Computed effects of mutations in an 86-residue minibinder against a DUF4442 domain-containing protein from Cyclobacteriaceae

Target, DUF4442 domain-containing protein (possibly one domain of it): MNENKPIPLSPKQVAFQQAMCSPLKFRWFLLWKLPSVLFWGIRIAKLDEKQCVVSLPFTYRTKNPFKSIYFAALAGAAELASGALCLLHLQGEQRFSSLVTGVEGEFFKKANQPILFTCLKGDTIKEVTSSLSSPGFTASITLPVEGTNPNGEVVARFNIHWSFKVKE
Starting binder: NKLSKEENMEVFKKLMKAIGEIILKNDDEEESKKMMREKIAEFSKKYNGPGLKMAMLAVYMIMGDEEKVEAMADEFGELFDDDDDF

This is the structural model for those sequences.
């Protein structure tokens, strides 16, 4: 039984992927719509059907008073990684409202280097969002996001709680 | 050199409008960055003050020129020693 045949991204999904991965156009959008992410230098390093990888640098802009990364910047990068992947799978004919309803974080190591945040739950997101077929339908999902340093060590782990509702 | 708050805002708006036109009308990223640098140079000859500096910081952030961004951020933050005595 061959049930894992991939379905290519739709034209709307490709357009979204291209926009999020276009450095100048994405950062122009960020300046007006999400300036904190631009200010921290958070970048989308990878976005496809399966995953989103976001980079967060360790700079004057992201540091706390203790020579490590401010936890809100870590959380912001984790939220973007999960959120961009969700939005990719929500591209289509239906319009959605989206809301983060909770953030849980655990910190294991000092974050004093550039950190990559990875959300690998594209298939799970696709399954959940594919059930949102009619106006008023809702779904919730909790998405794990891991932050790793350049040595591959996990420095932080987040669970981002997302809620989606199909608009009328 | 003593531009009013309103004059500084106008300088900011003029540069950002020019930058937006470059980014939105041109699909070649390296050509866009070249044009953005030329626009910064043009404005730097004509204007000064905090309005220009804030616009330049925003433009360098959009370009991803982290060396320039950090140099400007350090200039603003160097007023306090980051060597903590806690």
């Amino acid at each position: 039984m061959n049930e894992n045949k991939p379905i290519p991204l739709s034209p709307k999904q490709v357009a979204f992927q291209q926009a999020m991965c276009s450095p100048l156009k994405f950062r122009w959008f960020l300046l007006w719509k999400l300036p904190s992410v631009l200010f921290w230098g958070i970048r989308i390093a990878k976005l496809d059907e399966k995953q989103c990888v976001v980079s967060l640098p360790f700079t004057y802009r992201t540091k706390n008073p203790f020579k490590s990364i401010y936890f809100a910047a870590l959380a912001g990068a984790a939220e973007l990684a999960s959120g961009a992947l969700c939005l990719l799978h929500l591209q289509g004919e239906q319009r959605f409202s989206s809301l983060v309803t909770g953030v849980e974080g655990e910190f294991f190591k000092k974050a004093n280097q550039p950190i990559l945040f990875t959300c690998l739950k594209g298939d799970t997101i696709k399954e959940v969002t594919s059930s949102l077929s009619s106006p008023g339908f809702t779904a919730s999902i909790t998405l794990p996001v891991e932050g790793t340093n350049p040595n591959g060590e996990v420095v932080a782990r987040f669970n981002i709680h997302w809620s989606f509702k199909v608009k009328e | 050199n003593k531009l009013s708050k309103e004059e500084n805002m106008e300088v900011f708006k003029k540069l950002m409008k020019a930058i937006g036109e470059i980014i939105l009308k041109n699909d070649d990223e390296e050509e866009s960055k070249k044009m953005m640098r030329e626009k910064i140079a043009e404005f730097s000859k004509k204007y000064n003050g905090p309005g220009l500096k804030m616009a330049m910081l925003a433009v360098y952030m959009i370009m991803g020129d982290e060396e320039k961004v950090e140099a400007m951020a350090d200039e603003f933050g160097e007023l306090f020693d980051d060597d903590d005595d806690f």

The structures and binding effects described here are all computed estimates, and experiments would be needed to confirm them. Mutations were tried in steps, each on the best design so far, called the baseline.

The target site combined greasy and basic surface. Its helices supplied Pro23, Leu24, Lys25, Arg27, Trp28, Leu31, Trp32, Leu38, Phe39, Tyr60 and Arg61, a strand supplied Arg43, and loops supplied Gly41 and Thr59. In the starting model, Met16 and Ile23 on the binder's first helix lay against target Trp28, and Ile23 also met target Leu24 and Lys25. On the third helix, Ile62 sat among target Leu24, Arg27, Trp28 and Leu31, with its backbone hydrogen-bonded to Arg27, while Met61 covered target Leu38 and Phe39. Acidic binder residues paired with basic target ones: Asp27 with Lys25, Glu66 and Glu70 with Arg61, and Asp82 with Lys63.

The first step combined four mutations: phenylalanine in place of Ile19, tyrosine in place of Glu29, alanine in place of Val69 and isoleucine in place of Glu70. Ile19 had only grazed target Trp28, Glu29 had lain on target Pro23 and Leu24, and Val69 and Glu70 had both met target Arg61, Glu70 through a salt bridge. The set is computed to be strongly unfavorable, and the baseline stayed as it was. The model gave no reliable placement of the binder, so no new contacts can be read. Loss of the acid facing Arg61 may have contributed, but the four effects cannot be separated.

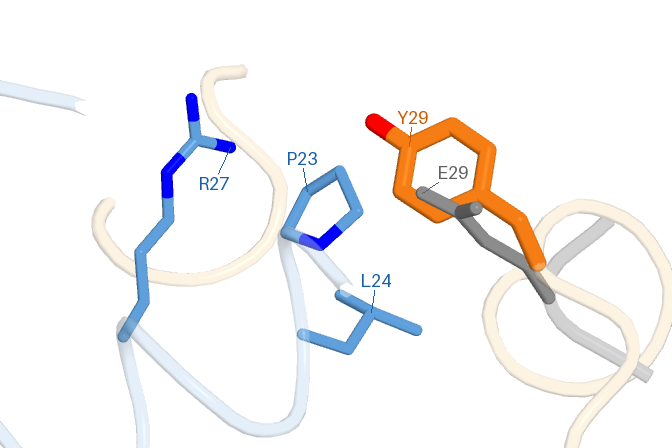
Close-up of tyrosine (orange) in place of binder Glu29 (gray), with target Pro23, Leu24 and Arg27 in blue. Each close-up shows one of several predicted models, with close polar atoms joined by dashes; the text counts only contacts that most of the models share.

The next step put tryptophan in place of Ile62, the third-helix residue set among target Leu24, Arg27, Trp28 and Leu31. This single mutation is expected to hurt binding severely, and it was not kept. The binder again could not be placed with confidence. The likely reason is size: the indole is much bulkier than the isoleucine side chain it replaced.

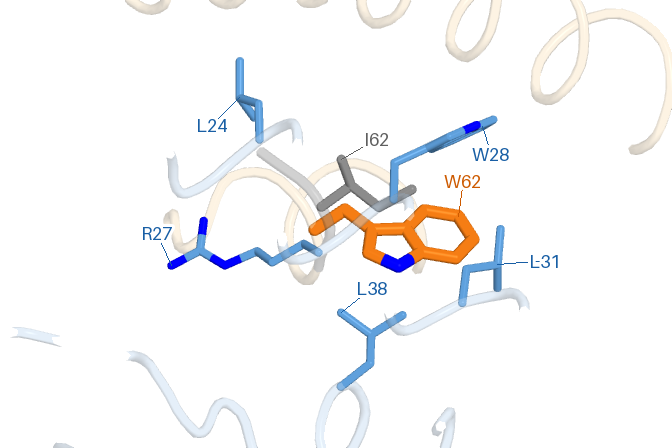
Close-up of tryptophan in place of binder Ile62, with target Leu24, Arg27, Trp28, Leu31 and Leu38.

Tyrosine in place of Ile62 was then tested alone at the same greasy position. It too is computed to be strongly unfavorable, leaving the baseline unchanged. Without a dependable pose, its contacts remain unknown. Tyrosine is both larger than isoleucine and more polar, which probably suits this spot poorly.

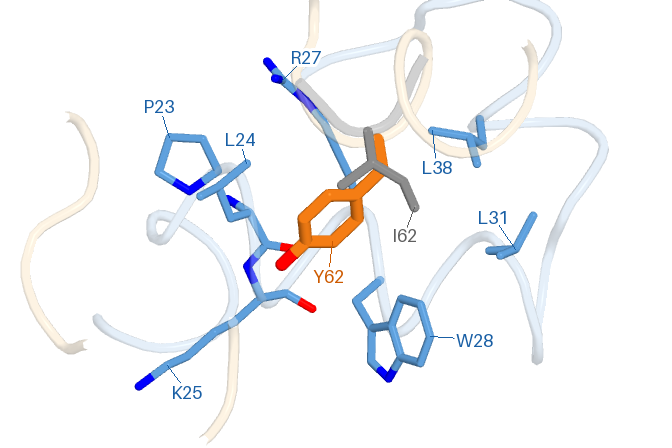
Close-up of tyrosine in place of binder Ile62, laid onto the earlier design's pose, with target Pro23, Leu24, Lys25, Arg27, Trp28, Leu31 and Leu38.

The following step placed leucine in place of Ala73 on the fourth helix, where the small alanine had only brushed target Tyr60. The mutation is expected to help, and the design carrying it became the baseline. Leu73 lay against both target Tyr60 and Arg61, and the backbone of binder Gly64 gained a hydrogen bond to target Arg43. The larger side chain plausibly helped by covering more greasy surface.

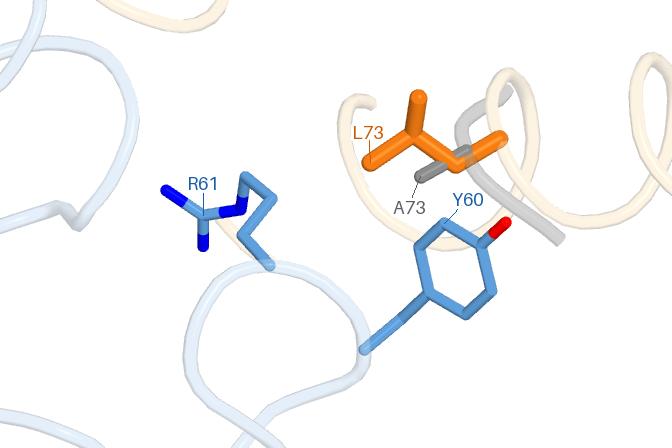
Close-up of leucine in place of binder Ala73, with target Tyr60 and Arg61.

Four mutations were then made to the new baseline: valine in place of Met16, tyrosine in place of Ile23, leucine in place of Lys33 and tyrosine in place of Ile62. Met16 had lightly touched target Trp28 and Leu31, Ile23 had met Leu24, Lys25 and Trp28, Lys33 had rested on Leu24, and Ile62 had kept its central contacts. Together they are computed to be strongly unfavorable, so none was carried forward. No confident placement emerged. Tyrosine at position 62 had fared equally badly alone and may account for much of the loss, though the other three remain untested singly.

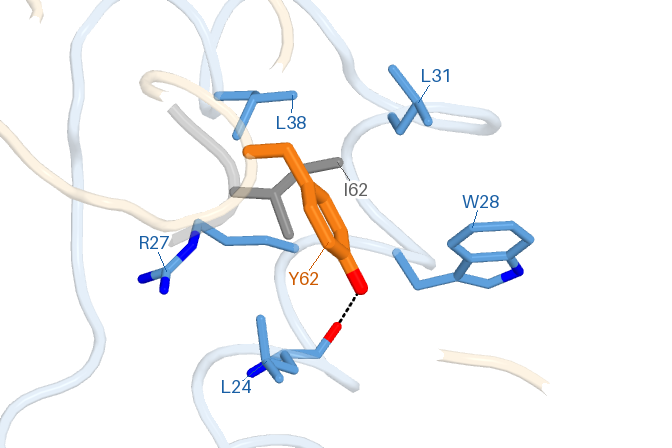
Close-up of tyrosine in place of binder Ile62, with target Leu24, Arg27, Trp28, Leu31 and Leu38.

The next set comprised glutamate in place of Asp27, isoleucine in place of Met61, glutamate in place of Gly64 and isoleucine in place of Glu70. Asp27 had paired with target Lys25, Met61 had covered Leu38 and Phe39, and the Gly64 backbone had bonded to Arg43. Glu70 had touched Thr59, formed a salt bridge with Arg61 and hydrogen-bonded through its side chain to the backbone of Tyr60. The combination is expected to hurt, and the baseline stood. Glu27 kept its salt bridge and Glu64 formed new ones with target Arg27 and Arg43, but Ile61 lost Phe39 and Ile70 made no steady contact. An uncharged side chain could not replace Glu70's salt bridge, a probable part of the cost.

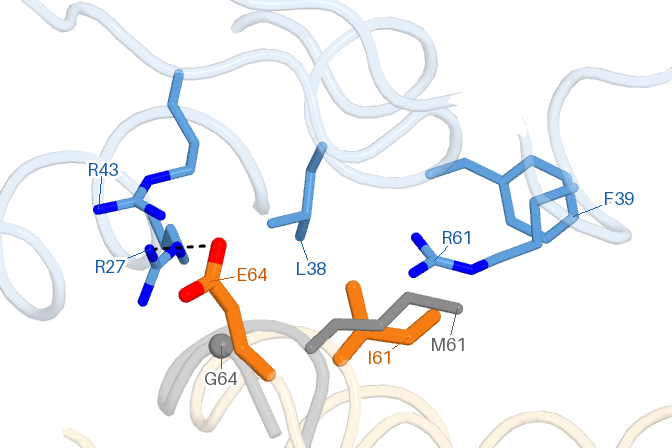
Close-up of isoleucine in place of binder Met61 and glutamate in place of Gly64, with target Arg27, Leu38, Phe39, Arg43 and Arg61.

Another four-part step used tyrosine in place of Ser32, glutamate in place of Met36, leucine in place of Glu66 and methionine in place of Leu73. Ser32 had skimmed target Leu24 and Met36 had lain on it; Glu66 had bridged Arg43 and Arg61; Leu73 had covered Tyr60 and Arg61. The set is computed to be strongly unfavorable and was dropped. The pose was too uncertain to show contacts. Removing the charge of Glu66 and adding one at greasy position 36 are both plausible causes, neither of them isolated.

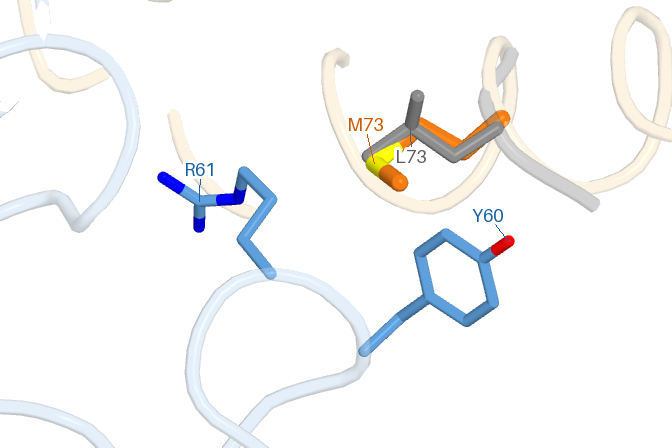
Close-up of methionine in place of binder Leu73, laid onto the earlier design's pose, with target Tyr60 and Arg61.

Valine in place of Met63 was tested alone, at a third-helix position that only grazed target Leu24 and Arg27. It is computed to be neutral, and the baseline was retained. Val63 made the same light contacts, although binder Leu24 lost its contact with target Trp28. With so little touching the target at position 63, a small effect is unsurprising.

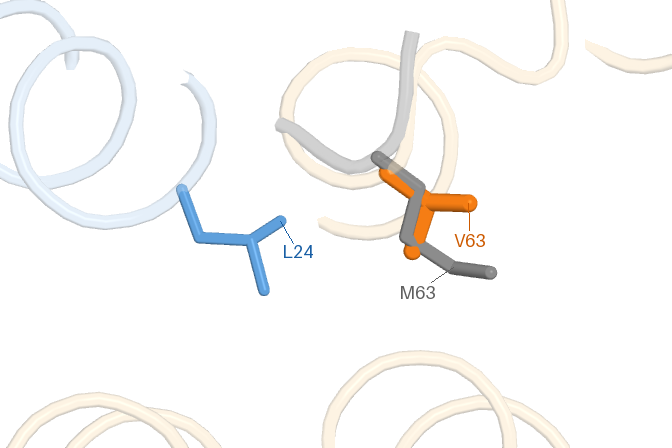
Close-up of valine in place of binder Met63, with target Leu24.

Next came tryptophan in place of Glu29, valine in place of Ile62, isoleucine in place of Met63 and arginine in place of Gly64. Glu29 had met target Pro23 and Leu24 and hydrogen-bonded to Ser22; Ile62 held its central place, Met63 its light contacts and Gly64 its backbone bond to Arg43. The group is expected to hurt badly, and the baseline did not change. No trustworthy pose resulted. Arginine at position 64 would have brought positive charge toward target Arg43, a likely but unproven contributor.

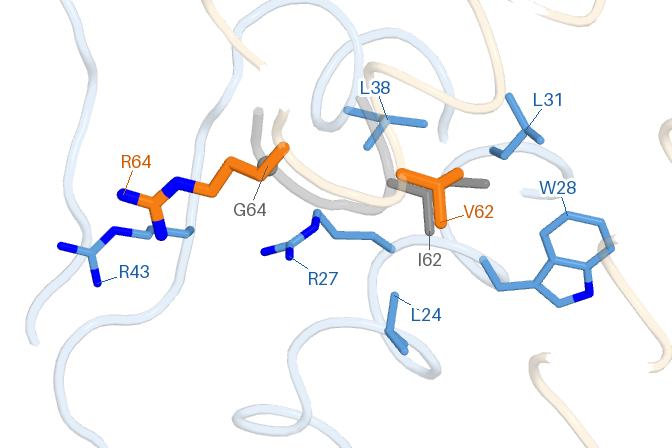
Close-up of valine in place of binder Ile62 and arginine in place of Gly64, with target Leu24, Arg27, Trp28, Leu31, Leu38 and Arg43.

Glutamate in place of Gly64 was then examined by itself, against the glycine's backbone hydrogen bond to target Arg43. The change is computed to make essentially no difference, and it was not adopted. Glu64 did form salt bridges with target Arg27 and Arg43, while binder Glu29 lost its contact with Pro23. The opposite charges match, but the contacts do not show why the gain went unrewarded.

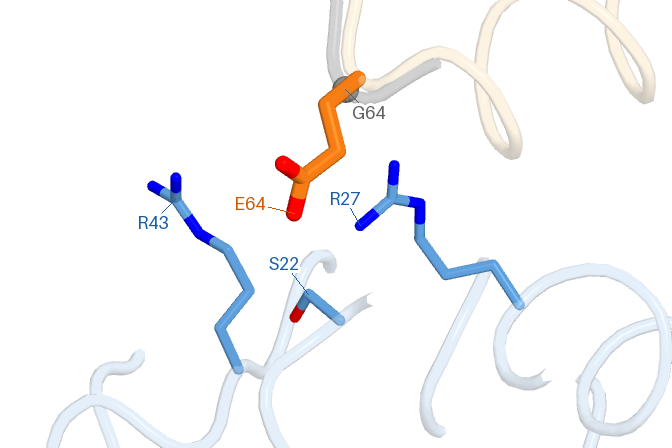
Close-up of glutamate in place of binder Gly64, with target Ser22, Arg27 and Arg43.

The same glutamate in place of Gly64 returned alongside asparagine in place of Lys25, leucine in place of Met61 and isoleucine in place of Val69. Binder Lys25 had no steady target contact, Met61 covered target Leu38 and Phe39, and Val69 touched Arg61. This set is computed to be favorable and became the baseline. Leu61 added Arg61 to its contacts, Glu64 again paired with Arg27 and Arg43, and Ile69 stayed on Arg61. Elsewhere, binder Met16 reached Trp32 and Ala58 reached Leu31, though Ile62 lost Leu24. Better greasy coverage may explain the gain, but only Glu64 had been tested alone, and there it was neutral.

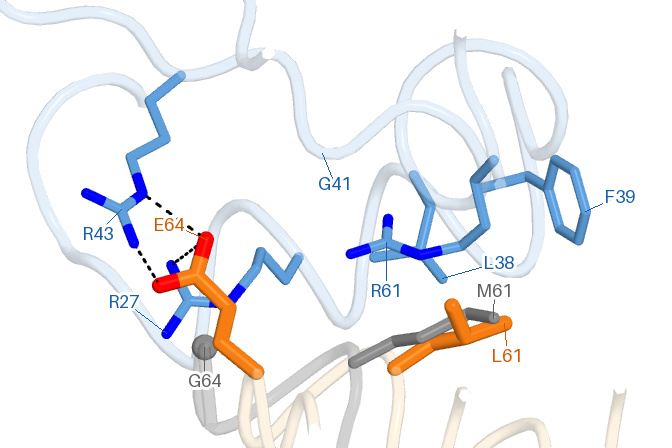
Close-up of leucine in place of binder Met61 and glutamate in place of Gly64, with target Arg27, Leu38, Phe39, Gly41, Arg43 and Arg61.

Four positions were next returned to their starting residues: methionine in place of Leu61, glycine in place of Glu64, valine in place of Ile69 and alanine in place of Leu73. The residues replaced held the contacts just described, with Leu73 on target Tyr60 and Arg61. The reversal is expected to hurt strongly, and the baseline kept all four. Met61 and Ala73 each lost Arg61, Gly64 offered only its backbone bond to Arg43, and Val69 still met Arg61. Smaller side chains at 69 and 73 probably covered less surface.

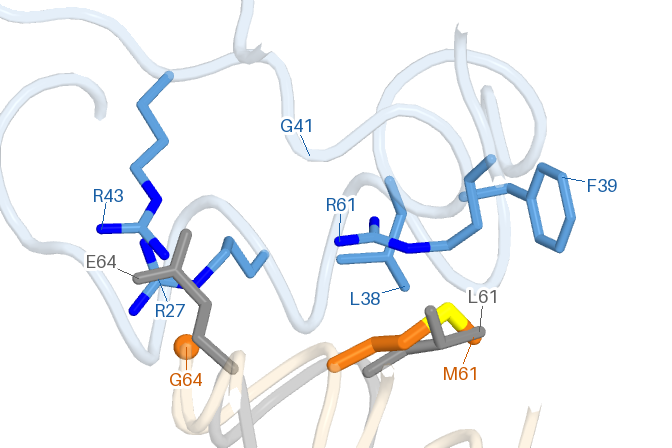
Close-up of methionine in place of binder Leu61 and glycine in place of Glu64, with target Arg27, Leu38, Phe39, Gly41, Arg43 and Arg61.

The following step brought leucine in place of Glu29, methionine in place of Ser32, tryptophan in place of Glu66 and methionine in place of Asp84. Glu29 had rested on target Pro23 and Leu24, Ser32 had grazed Leu24, Glu66 had paired with Arg61, and Asp84 had touched nothing steadily. Together they are computed to be strongly unfavorable, and the baseline was unaltered. Leu29 and Met32 both lay on Leu24, but Trp66 met Arg61 without a salt bridge. That lost charge pairing is a reasonable suspect.

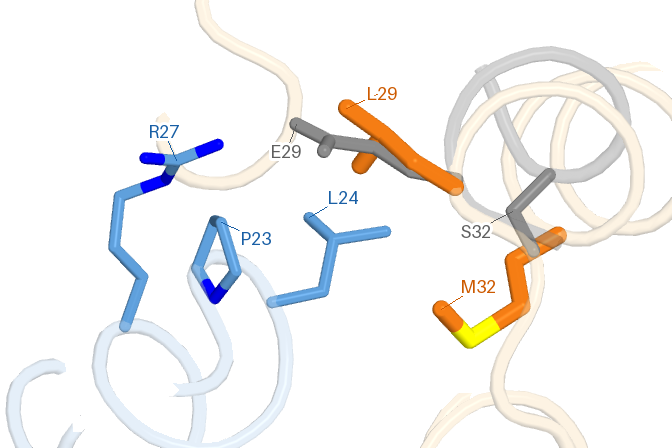
Close-up of leucine in place of binder Glu29 and methionine in place of Ser32, with target Pro23, Leu24 and Arg27.

Then came glutamate in place of Ala41, methionine in place of Leu61, leucine in place of Ile62 and glycine in place of Glu64. Ala41 had no steady contact; Leu61 covered target Leu38, Phe39 and Arg61; Ile62 held Arg27, Trp28 and Leu31; Glu64 paired with Arg27 and Arg43. The set is expected to hurt, and the baseline remained. Leu62 preserved its predecessor's contacts, but Met61 lost Arg61, Gly64 barely reached Arg27, and Met16 dropped both target tryptophans. Reduced greasy contact may explain the result, despite a regained Glu70 salt bridge with Arg61.

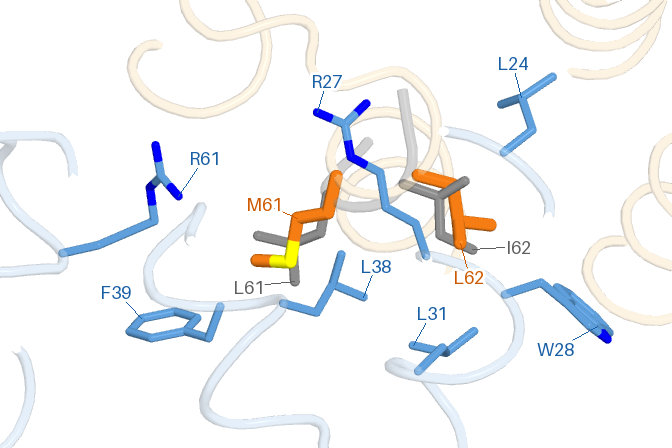
Close-up of leucine in place of binder Ile62 and methionine in place of Leu61, with target Leu24, Arg27, Trp28, Leu31, Leu38, Phe39 and Arg61.

Alanine in place of Phe80, a loop residue with no steady target contact, was tested alone. It is computed to be neutral, and the baseline was left alone. Ala80 made no steady contact either, consistent with a position away from the interface.

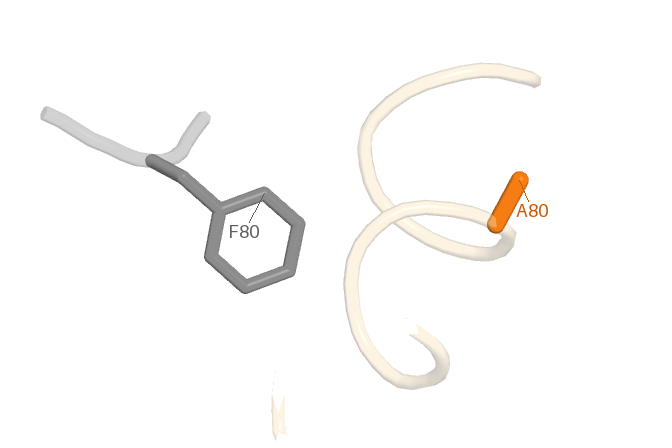
Close-up of alanine in place of binder Phe80, with the old binder laid onto the new pose and no target residue close enough to be drawn.

The next step joined tyrosine in place of Met16, leucine in place of Ile19, leucine in place of Ile62 and isoleucine in place of Phe86. Met16 had covered target Trp28 and Trp32, Ile19 had lain on Trp28, Ile62 had its usual contacts, and Phe86 had none. The combination is computed to be strongly unfavorable and was set aside. Tyr16 gained hydrogen bonds with Trp28 and touched Leu31, yet Leu19 barely met Trp28, Leu62 lost Leu31, and Asp27 lost its salt bridge with Lys25. The lost charge pair may have mattered, but no single mutation can be blamed.

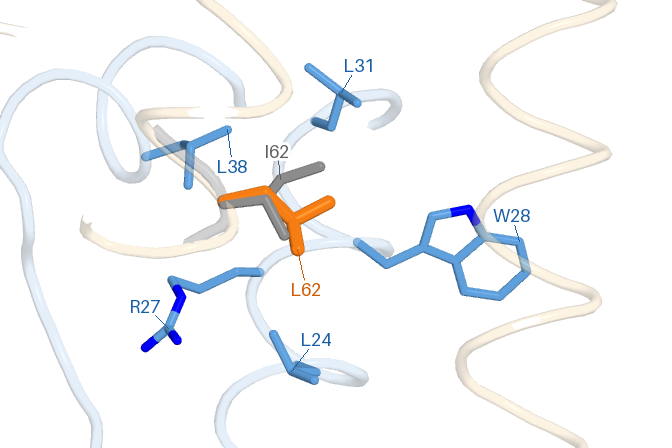
Close-up of leucine in place of binder Ile62, with target Leu24, Arg27, Trp28, Leu31 and Leu38.

The last step combined leucine in place of Glu29, glycine in place of Glu64, glutamate in place of Asp82 and asparagine in place of Asp85. Glu29 touched target Pro23 and Leu24, Glu64 paired with Arg27 and Arg43, and the two aspartates had no steady contact. The set is computed to be neutral, and the baseline stood. Leu29 kept both contacts, as a greasy side chain plausibly could there, while Gly64 only skimmed the two arginines.

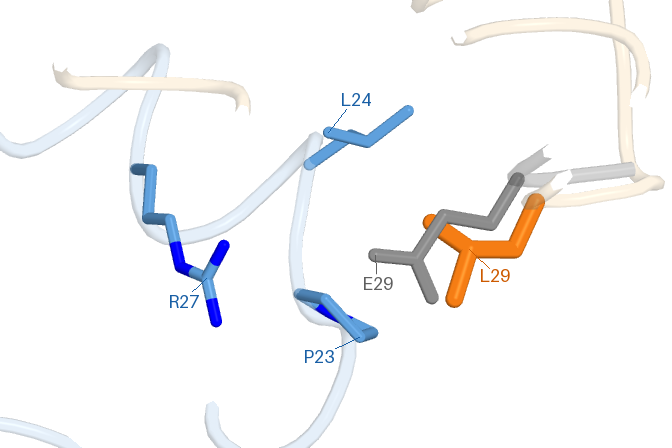
Close-up of leucine in place of binder Glu29, with target Pro23, Leu24 and Arg27.

The overall best design therefore carried Asn25, Leu61, Glu64, Ile69 and Leu73, and its predicted binding was far better than that of the start.

Final binder: NKLSKEENMEVFKKLMKAIGEIILNNDDEEESKKMMREKIAEFSKKYNGPGLKMAMLAVYLIMEDEEKIEAMLDEFGELFDDDDDF

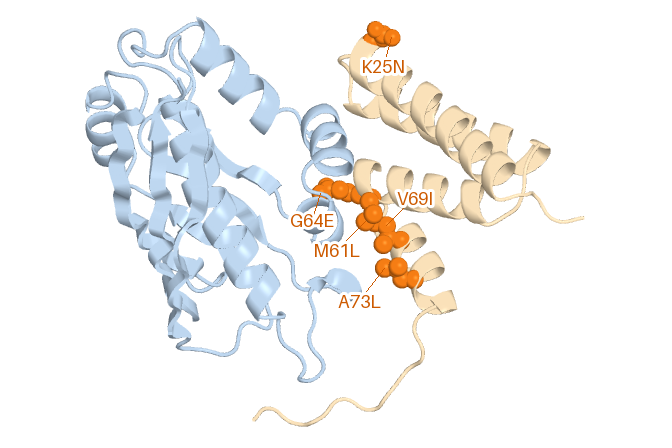
The whole final complex, with the target in pale blue, the binder in pale orange, and side chains that differ from the start as orange spheres.

For this target, the predictions favor a greasy binder face bordered by acids. Isoleucine at position 62 is the firmest requirement: tryptophan and tyrosine each failed alone, while valine and leucine appeared only in losing groups. Leucine at 73 has direct support over alanine, and methionine there also lost, though in company. Leucine at 61 and isoleucine at 69 look suitable beside Arg61, but their gains came jointly. Methionine at 16 and isoleucine at 19 and 23 serve the tryptophan-lined surface; every replacement tried there belonged to a losing set.

Acids suit the surface around target Lys25 and Arg61, through Asp27 and Glu66. Uncharged replacements at 66 and 70 appeared only in losing groups, so removing those acids looks risky rather than proven harmful. Glutamate at 64 fits the charge of Arg27 and Arg43 but is not clearly necessary, since gaining it alone was neutral and losing it in the last step cost nothing evident. Position 29 accepted leucine in one neutral set, whereas tyrosine and tryptophan there occurred only in failures. The predictions favor avoiding bulky aromatics at 62 and advise caution about added positive charge near the target's arginines.